# Fitting a three-helix minibinder to a Rieske domain

A phenylalanine sits in a loop near the middle of this site, among hydrophobic, polar and charged neighbors. The target is a Rieske domain-containing protein from Flavobacteriaceae, possibly just one domain of it, and the binder has 84 residues.

Target: MKHLWAIVLLALVLSCSSDTSNRNPYLQEVRFRFELNLNLPLYNNLQNIGNPVYVGNNGVGTRGAFVINTGSSFMAWEASCPNHVPNECSTMTIDGQNAVCSCEGYTYSLFTGQLLDRPDDGNRYHDLLFYRATQSGNVVIISN

Starting binder: QQQQQQDQFQDFFEYFQRNGSDEEYQLDRFRLFKEFFEKQFKKQGGKSPKQEKQFAKFMKHFDKQLEEQEELYRRRRRRRQQQQ

A model of the two together, with the target as the first chain:
Amino acid sequence: MKHLWAIVLLALVLSCSSDTSNRNPYLQEVRFRFELNLNLPLYNNLQNIGNPVYVGNNGVGTRGAFVINTGSSFMAWEASCPNHVPNECSTMTIDGQNAVCSCEGYTYSLFTGQLLDRPDDGNRYHDLLFYRATQSGNVVIISN
Amino acid sequence: QQQQQQDQFQDFFEYFQRNGSDEEYQLDRFRLFKEFFEKQFKKQGGKSPKQEKQFAKFMKHFDKQLEEQEELYRRRRRRRQQQQ
């Protein structure tokens, strides 16, 4: 009986150590909260529907976030390419309505987060990692 | 109300991260996102003519991306059938 409780305690410890659920195998989950004041010139374009903005402040995700106004709400996407461990070319750039990773040339829709030119080679490829985005008055709050 | 919409977006994205297959997931995700954005924008009150025009342009770009993906998967399907 006493050794059964030791086994249960060991299982609980293993469960705790394995409870880090990463949505993406290459990117760590990063907790953050950042406020985008829409009155600032840097973020003013977020008032326009369909115009993405890069938010590269320290502490915003792994490499920052792309934020877009969908007309009724906002979306936020991780700016680090979701298909490799972060490296020197991982921070993606905006090209129109897309995020482009210069490492491989992968192109992602900022409307849906999907890899657009997904290779047809039997491997699994990941879409953009999403973050929460809410509006409160003149401020958009992005968080994870 | 806006908080509820943001929570619905988060649940929506989490669903697609967990449950998509490659080809069906990719096309369905575009179609469902389009329907979701249109539904949410239609519900919104107090829209200006500028916002309506911007949203129409947003949907045009969305439709272009969907059309490109439909063509990509059509070409891949044809290629696979010719190899069978």
């Amino acid at each position: 009986m006493k050794h059964l409780w030791a086994i249960v305690l060991l299982a609980l410890v293993l469960s705790c150590s394995s409870d880090t659920s990463n949505r993406n195998p290459y990117l760590q989950e990063v907790r953050f909260r950042f406020e985008l004041n829409l009155n600032l010139p840097l973020y003013n374009n977020l008032q326009n529907i369909g115009n993405p903005v890069y938010v590269g402040n320290n502490g915003v995700g792994t490499r920052g976030a792309f934020v877009i106004n969908t007309g009724s709400s906002f979306m936020a996407w991780e700016a680090s390419c979701p298909n490799h461990v972060p490296n020197e070319c991982s921070t993606m750039t905006i090209d129109g309505q897309n995020a482009v990773c210069s490492c491989e040339g992968y192109t992602y829709s900022l409307f849906t987060g999907q890899l657009l030119d997904r290779p047809d080679d039997g491997n699994r490829y990941h879409d953009l990692l999403f973050y929460r985005a809410t509006q409160s008055g003149n401020v958009v709050i992005i968080s994870n | 109300q806006q908080q509820q919409q943001q929570d619905q977006f988060q649940d929506f994205f989490e669903y697609f991260q967990r449950n998509g297959s490659d080809e069906e997931y990719q096309l369905d995700r575009f179609r469902l996102f389009k329907e979701f954005f249109e539904k949410q924008f239609k519900k919104q009150g107090g829209k200006s003519p500028k916002q309506e025009k911007q949203f129409a342009k947003f949907m045009k770009h969305f439709d272009k991306q969907l059309e490109e993906q439909e063509e990509l998967y059509r070409r891949r399907r044809r290629r696979r059938q010719q190899q069978q």

All structures and binding outcomes here are computed, and none comes from an experiment. Each variant is built on and compared with the best design so far, called the template. Swaps always refer to the binder.

## The middle helix and the outer edges

What does F30L+F33M+F41Y+L72A do? Predicted affinity falls sharply. In helix 2, the binder's Phe30 rests against target Thr112, Gln114 and Leu116, and leucine no longer reaches Leu116. Met33 still meets Thr112, but Tyr41 leaves Gly71, and Ala72 in helix 3 makes no lasting contact. Lost packing is a likely cause, though no single swap can be blamed.

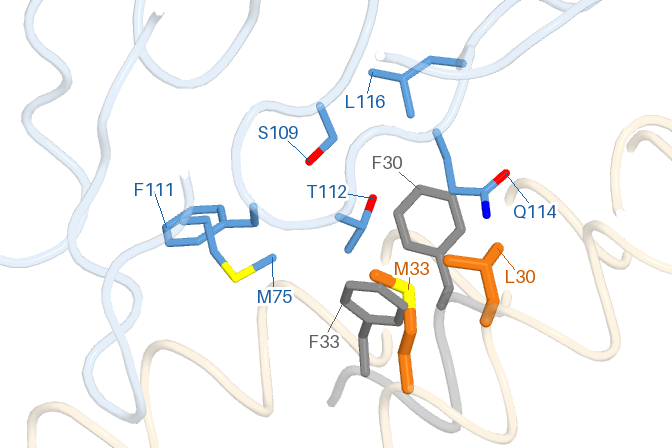
F30L and F33M near target Thr112, Gln114 and Leu116, with old side chains gray, new ones orange and target residues blue. Throughout, dashed lines are the polar contacts of just the one model drawn; only those that persist from model to model count as bonds in the text.

How does F9L+Q69M fare? The calculation rates it about level with the template. Leu9 in helix 1 trades target Ser73 for the greasier Met75 and Phe130. Met69 in helix 3 keeps glutamine's packing against Leu116 but gives up its hydrogen bond to that backbone, which may be dispensable.

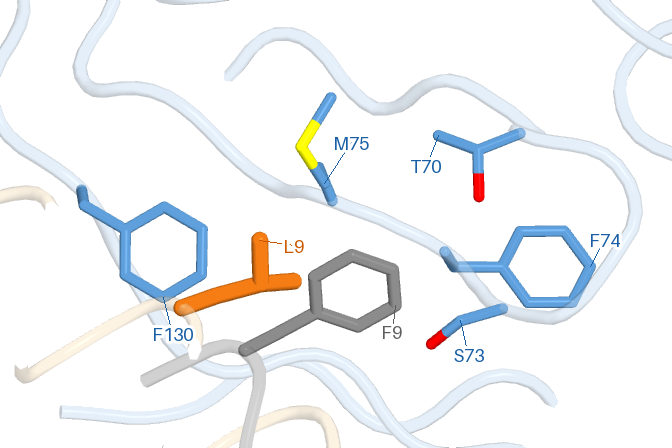
F9L beside target Ser73, Met75 and Phe130.

Does Q3N+K50E matter? Predicted affinity hardly moves. The binder's Gln3 in helix 1 and Lys50 in helix 3 only graze the target, and their replacements do no more, so even a charge reversal seems to have little to act on.

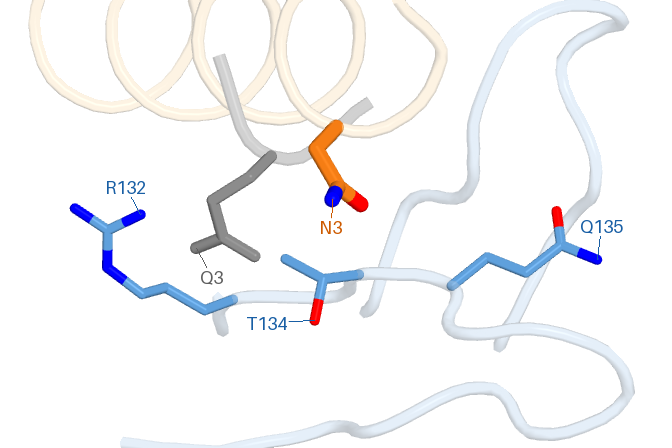
Q3N near target Arg132, Thr134 and Gln135.

What about F13V+Q54L+Y73I+R76E? It is strongly disfavored by the calculation, which finds no reliable binding position. In the template, Phe13 in helix 1 covers target Met75, Trp77 and Phe130, a span valine probably cannot match. In helix 3, Gln54 hydrogen-bonds to Asn48 and the Ile49 backbone, which a leucine side chain cannot do. Arg76 bonds to the Arg118 backbone, while Tyr73 is peripheral. Which loss matters most is unresolved.

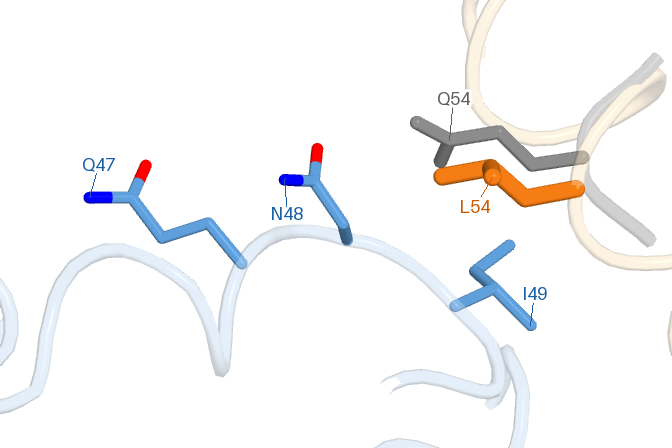
Q54L by target Gln47, Asn48 and Ile49, with the designs superimposed.

Is Q1H+Q26R any different from the template? Predicted affinity is essentially unchanged. The binder's first residue stays off the target. In helix 2, Arg26 keeps glutamine's backbone hydrogen bond to target Gln114 and adds a salt bridge to Asp127. It also puts a positive charge beside Arg118, which may cancel the gain.

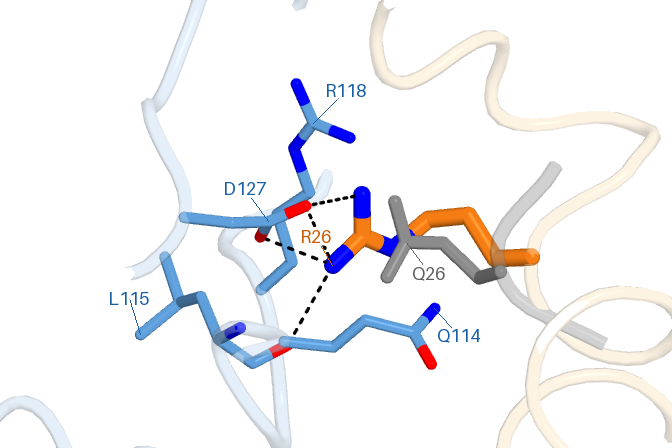
Q26R among target Gln114, Leu115, Arg118 and Asp127.

## The central patch and its polar rim

Where does F30H+F37N+Q51L+R76E lead? To a steep fall in predicted affinity. His30 hydrogen-bonds to target Gln114 but abandons Thr112 and Leu116. Also in helix 2, Asn37 bonds to Thr70 and Ser72 while losing phenylalanine's contact with Met75. Leu51 settles against Ile49, and Glu76 pairs with Arg118 but sits near the like-charged Asp120. The new polar bonds apparently do not repay the lost hydrophobic packing.

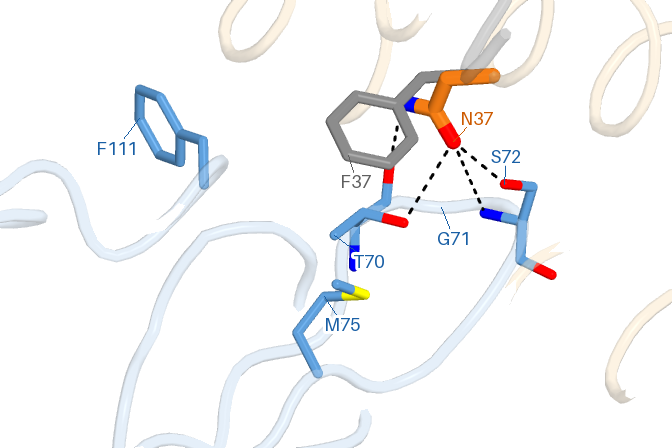
F37N near target Thr70, Ser72 and Met75.

How is F41Y+Q65F received? The calculation disfavors it heavily and cannot place the binder with confidence. The template's Gln65, in helix 3, hydrogen-bonds to target Asn98 and Ser109 while lying against Phe111. Phenylalanine is bulkier and cannot make those bonds. Tyr41 also adds a hydroxyl to the ring that rests on Gly71, so either swap could be responsible.

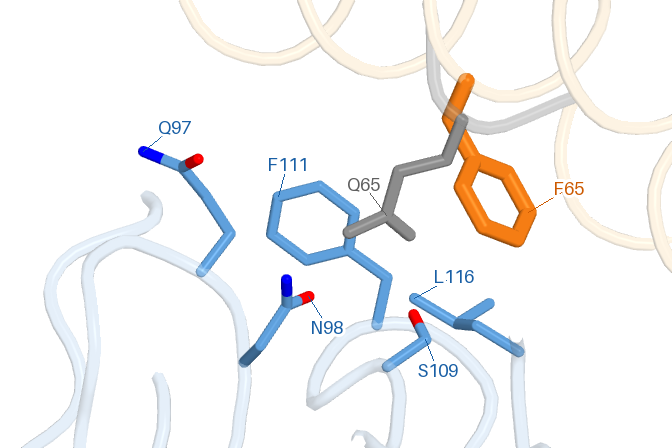
Q65F near target Asn98, Ser109 and Phe111, with the designs superimposed.

What happens with R29E+Q54R? Predicted affinity falls a long way, and no dependable pose emerges. The template's Arg29, in helix 2, forms a salt bridge with target Asp127, which glutamate would be expected to repel. At position 54, arginine may be too long to reproduce glutamine's bonds to Asn48 and Ile49.

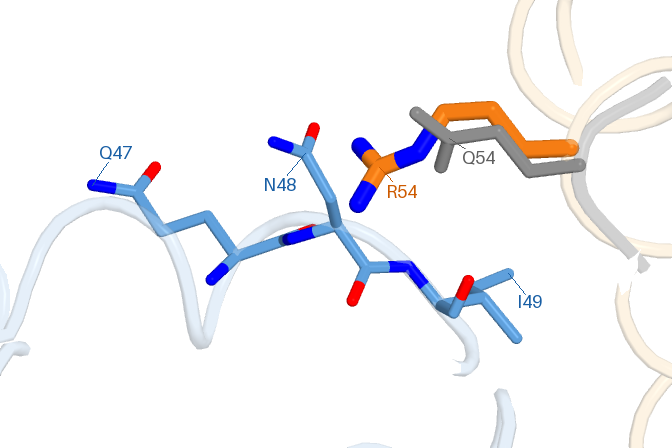
Q54R by target Gln47, Asn48 and Ile49, with the designs superimposed.

And Q2R+Q26M+R29S+F58Q? This variant is disfavored by the calculation. In helix 3, Phe58 lies among target Ile49, Gly50, Thr70 and Phe111. Glutamine gains a bond to Gln97 there but lets go of Gly50 and Thr70. Ser29 loses the Asp127 salt bridge, Met26 keeps its backbone bond to Gln114, and Arg2 loses touch with Gln135. The cost may be spread across several swaps.

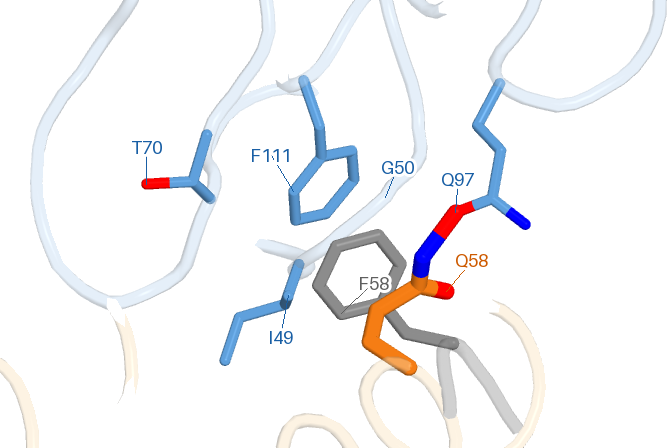
F58Q among target Ile49, Gly50, Thr70, Gln97 and Phe111.

What comes of F9Y+F30L? Predicted affinity falls substantially. Tyr9 adds hydrogen bonds to target Thr70 and Ser72, but Leu30 retains only Gln114. Further along helix 2, Phe37 loses Met75 and Phe41 loses Gly71. The smaller residue at position 30 may unseat that helix, although tyrosine could contribute too.

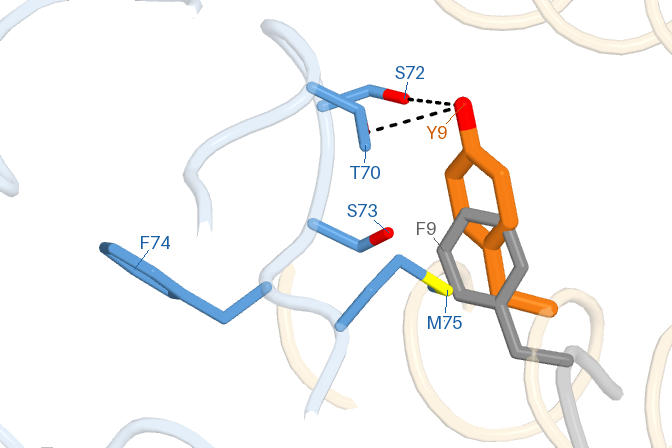
F9Y beside target Thr70, Ser72, Ser73 and Met75.

How does F30Y+Q65V compare? It is strongly disfavored in the calculation. The binder shifts, and Tyr30 keeps target Thr112 and Gln114 but misses Leu116. Val65 loses the bonds to Asn98 and Ser109, along with the Phe111 contact. Every replacement of Phe30 so far loses Leu116, which suggests a specific fit, though each comes with other swaps.

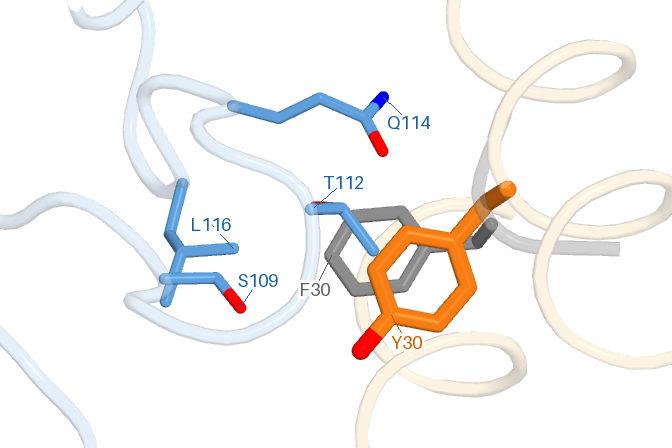
F30Y near target Thr112, Gln114 and Leu116.

What is the effect of F62S+L72M? Predicted affinity holds roughly steady. In helix 3, Ser62 keeps phenylalanine's contact with target Phe111 but not Thr112, and Met72 remains marginal. The binder's Phe30 and Phe37 now reach Phe111, perhaps making up for the missing ring.

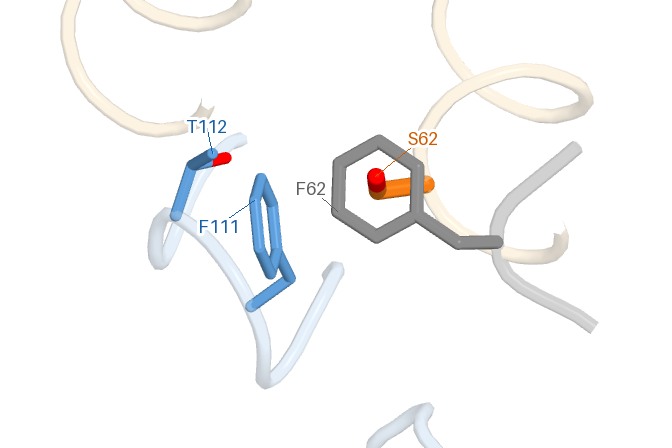
F62S beside target Phe111 and Thr112.

What does Q1M+F58Y bring? Predicted affinity rises, and this variant becomes the template. Tyr58 keeps phenylalanine's partners and adds target Ile68 and Gln97, so the slightly longer ring seems to fill the site better. Met1 lies against Ser72, Ser73 and Phe74, where glutamine had no steady contact. Either swap, or both, may supply the gain.

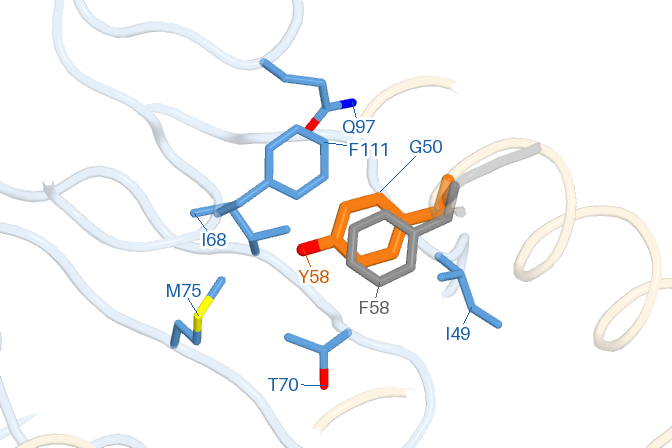
F58Y among target Ile49, Ile68, Thr70, Gln97 and Phe111, with the designs superimposed.

How does F37Y+Y73M turn out? The calculation disfavors it by a wide margin and yields no trustworthy pose. The template's Phe37 rests on target Met75, where an added hydroxyl might be crowded or buried without a partner. Tyr73 only brushes Arg118, making position 37 the likelier cause, though the contacts cannot settle it.

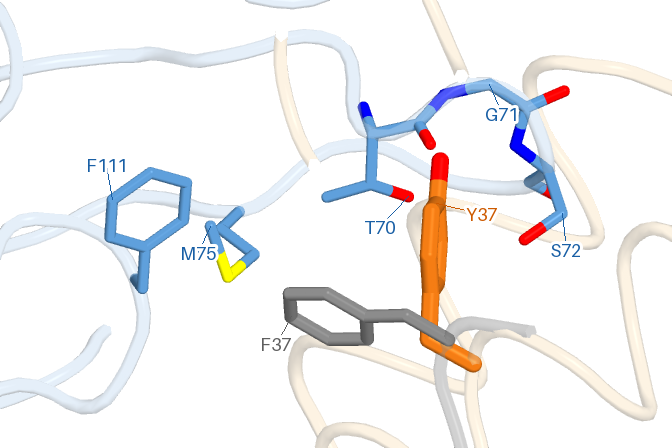
F37Y near target Thr70, Ser72 and Met75, with the designs superimposed.

## Helix 1 and the loop around Gln114

What follows from Q10N+F13M+Q26I+Q69V? This set is favored by the calculation and is carried forward as the template. In helix 1, Asn10 stays against target Arg132 and adds a bond to the Ala133 backbone. Met13 keeps Trp77 and Phe130 but releases Met75, while the unchanged Gln6 moves onto Ser73 and Phe74, bonding to the latter's backbone.

Ile26 gives up glutamine's side-chain bonds but keeps the backbone bond to Gln114 and packs against it. Val69 loses the bond to Leu116 and only skims it. A better-seated helix 1 could explain the gain, but no swap is tested alone.

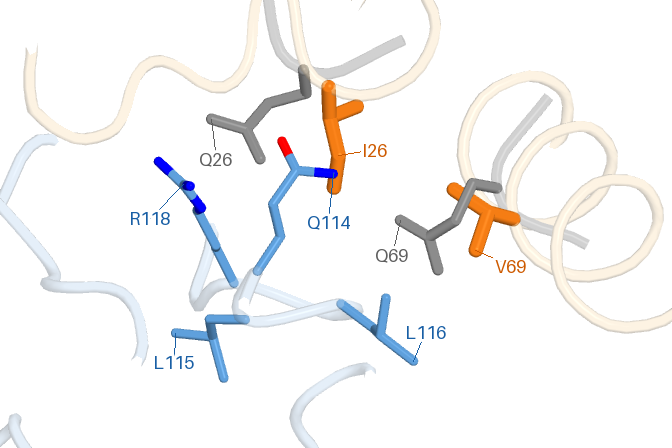
Q26I and Q69V near target Gln114, Leu116 and Arg118.

What does Q6I+M13S do to helix 1? Predicted affinity falls steeply. Isoleucine cannot make Gln6's hydrogen bonds to the backbones of target Phe74 and Ala133, and lands on Phe130 and Arg132 instead. Ser13 leaves Trp77 and Phe130 for a bond to Asp127. The binder shifts and Asn10 loses its contacts, suggesting that the helix has lost its anchoring.

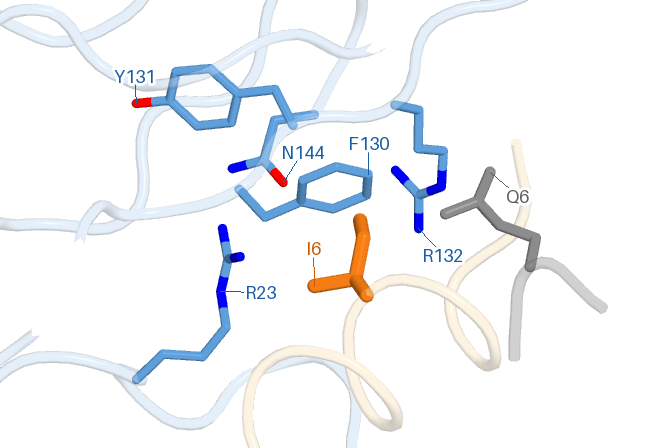
Q6I near target Phe130 and Arg132, with the designs superimposed.

## The whole interface

The best design carries Q1M+Q10N+F13M+Q26I+F58Y+Q69V. It is favored over the start by the calculation, and its interface is predicted with confidence.

Final binder: MQQQQQDQFNDFMEYFQRNGSDEEYILDRFRLFKEFFEKQFKKQGGKSPKQEKQFAKYMKHFDKQLEEVEELYRRRRRRRQQQQ

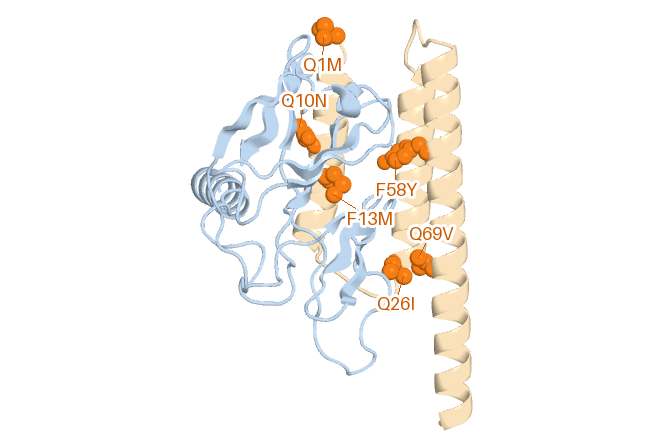
The final complex, with the target pale blue, the binder pale orange and side chains that differ from the start as orange spheres.

Because the swaps come in groups, preferences at single positions are inferences. The predictions favor a hydrophobic center on the binder: Phe30 against target Thr112 and Leu116, Phe37 against Met75, Phe41 over Gly71, and an aromatic at 58 between Ile49 and Phe111, with tyrosine in the best design. Position 13 suits a sizable hydrophobic side chain, methionine or phenylalanine, over Trp77 and Phe130.

Around that center, they favor well-placed polar groups. The binder's Gln6 and Asn10 bond to the target backbone at Phe74 and Ala133, Gln54 to Asn48 and Ile49, and Gln65 to Asn98 and Ser109. Arg29 pairs with Asp127, and Arg76 with Asp117. Positions 3, 26, 50, 62 and 69 appear more forgiving.

The predictions argue against replacing Phe30, putting a small residue at 13, adding a hydroxyl to the rings at 37 or 41, making 29 or 76 acidic, and giving up the glutamines at 6, 54 and 65.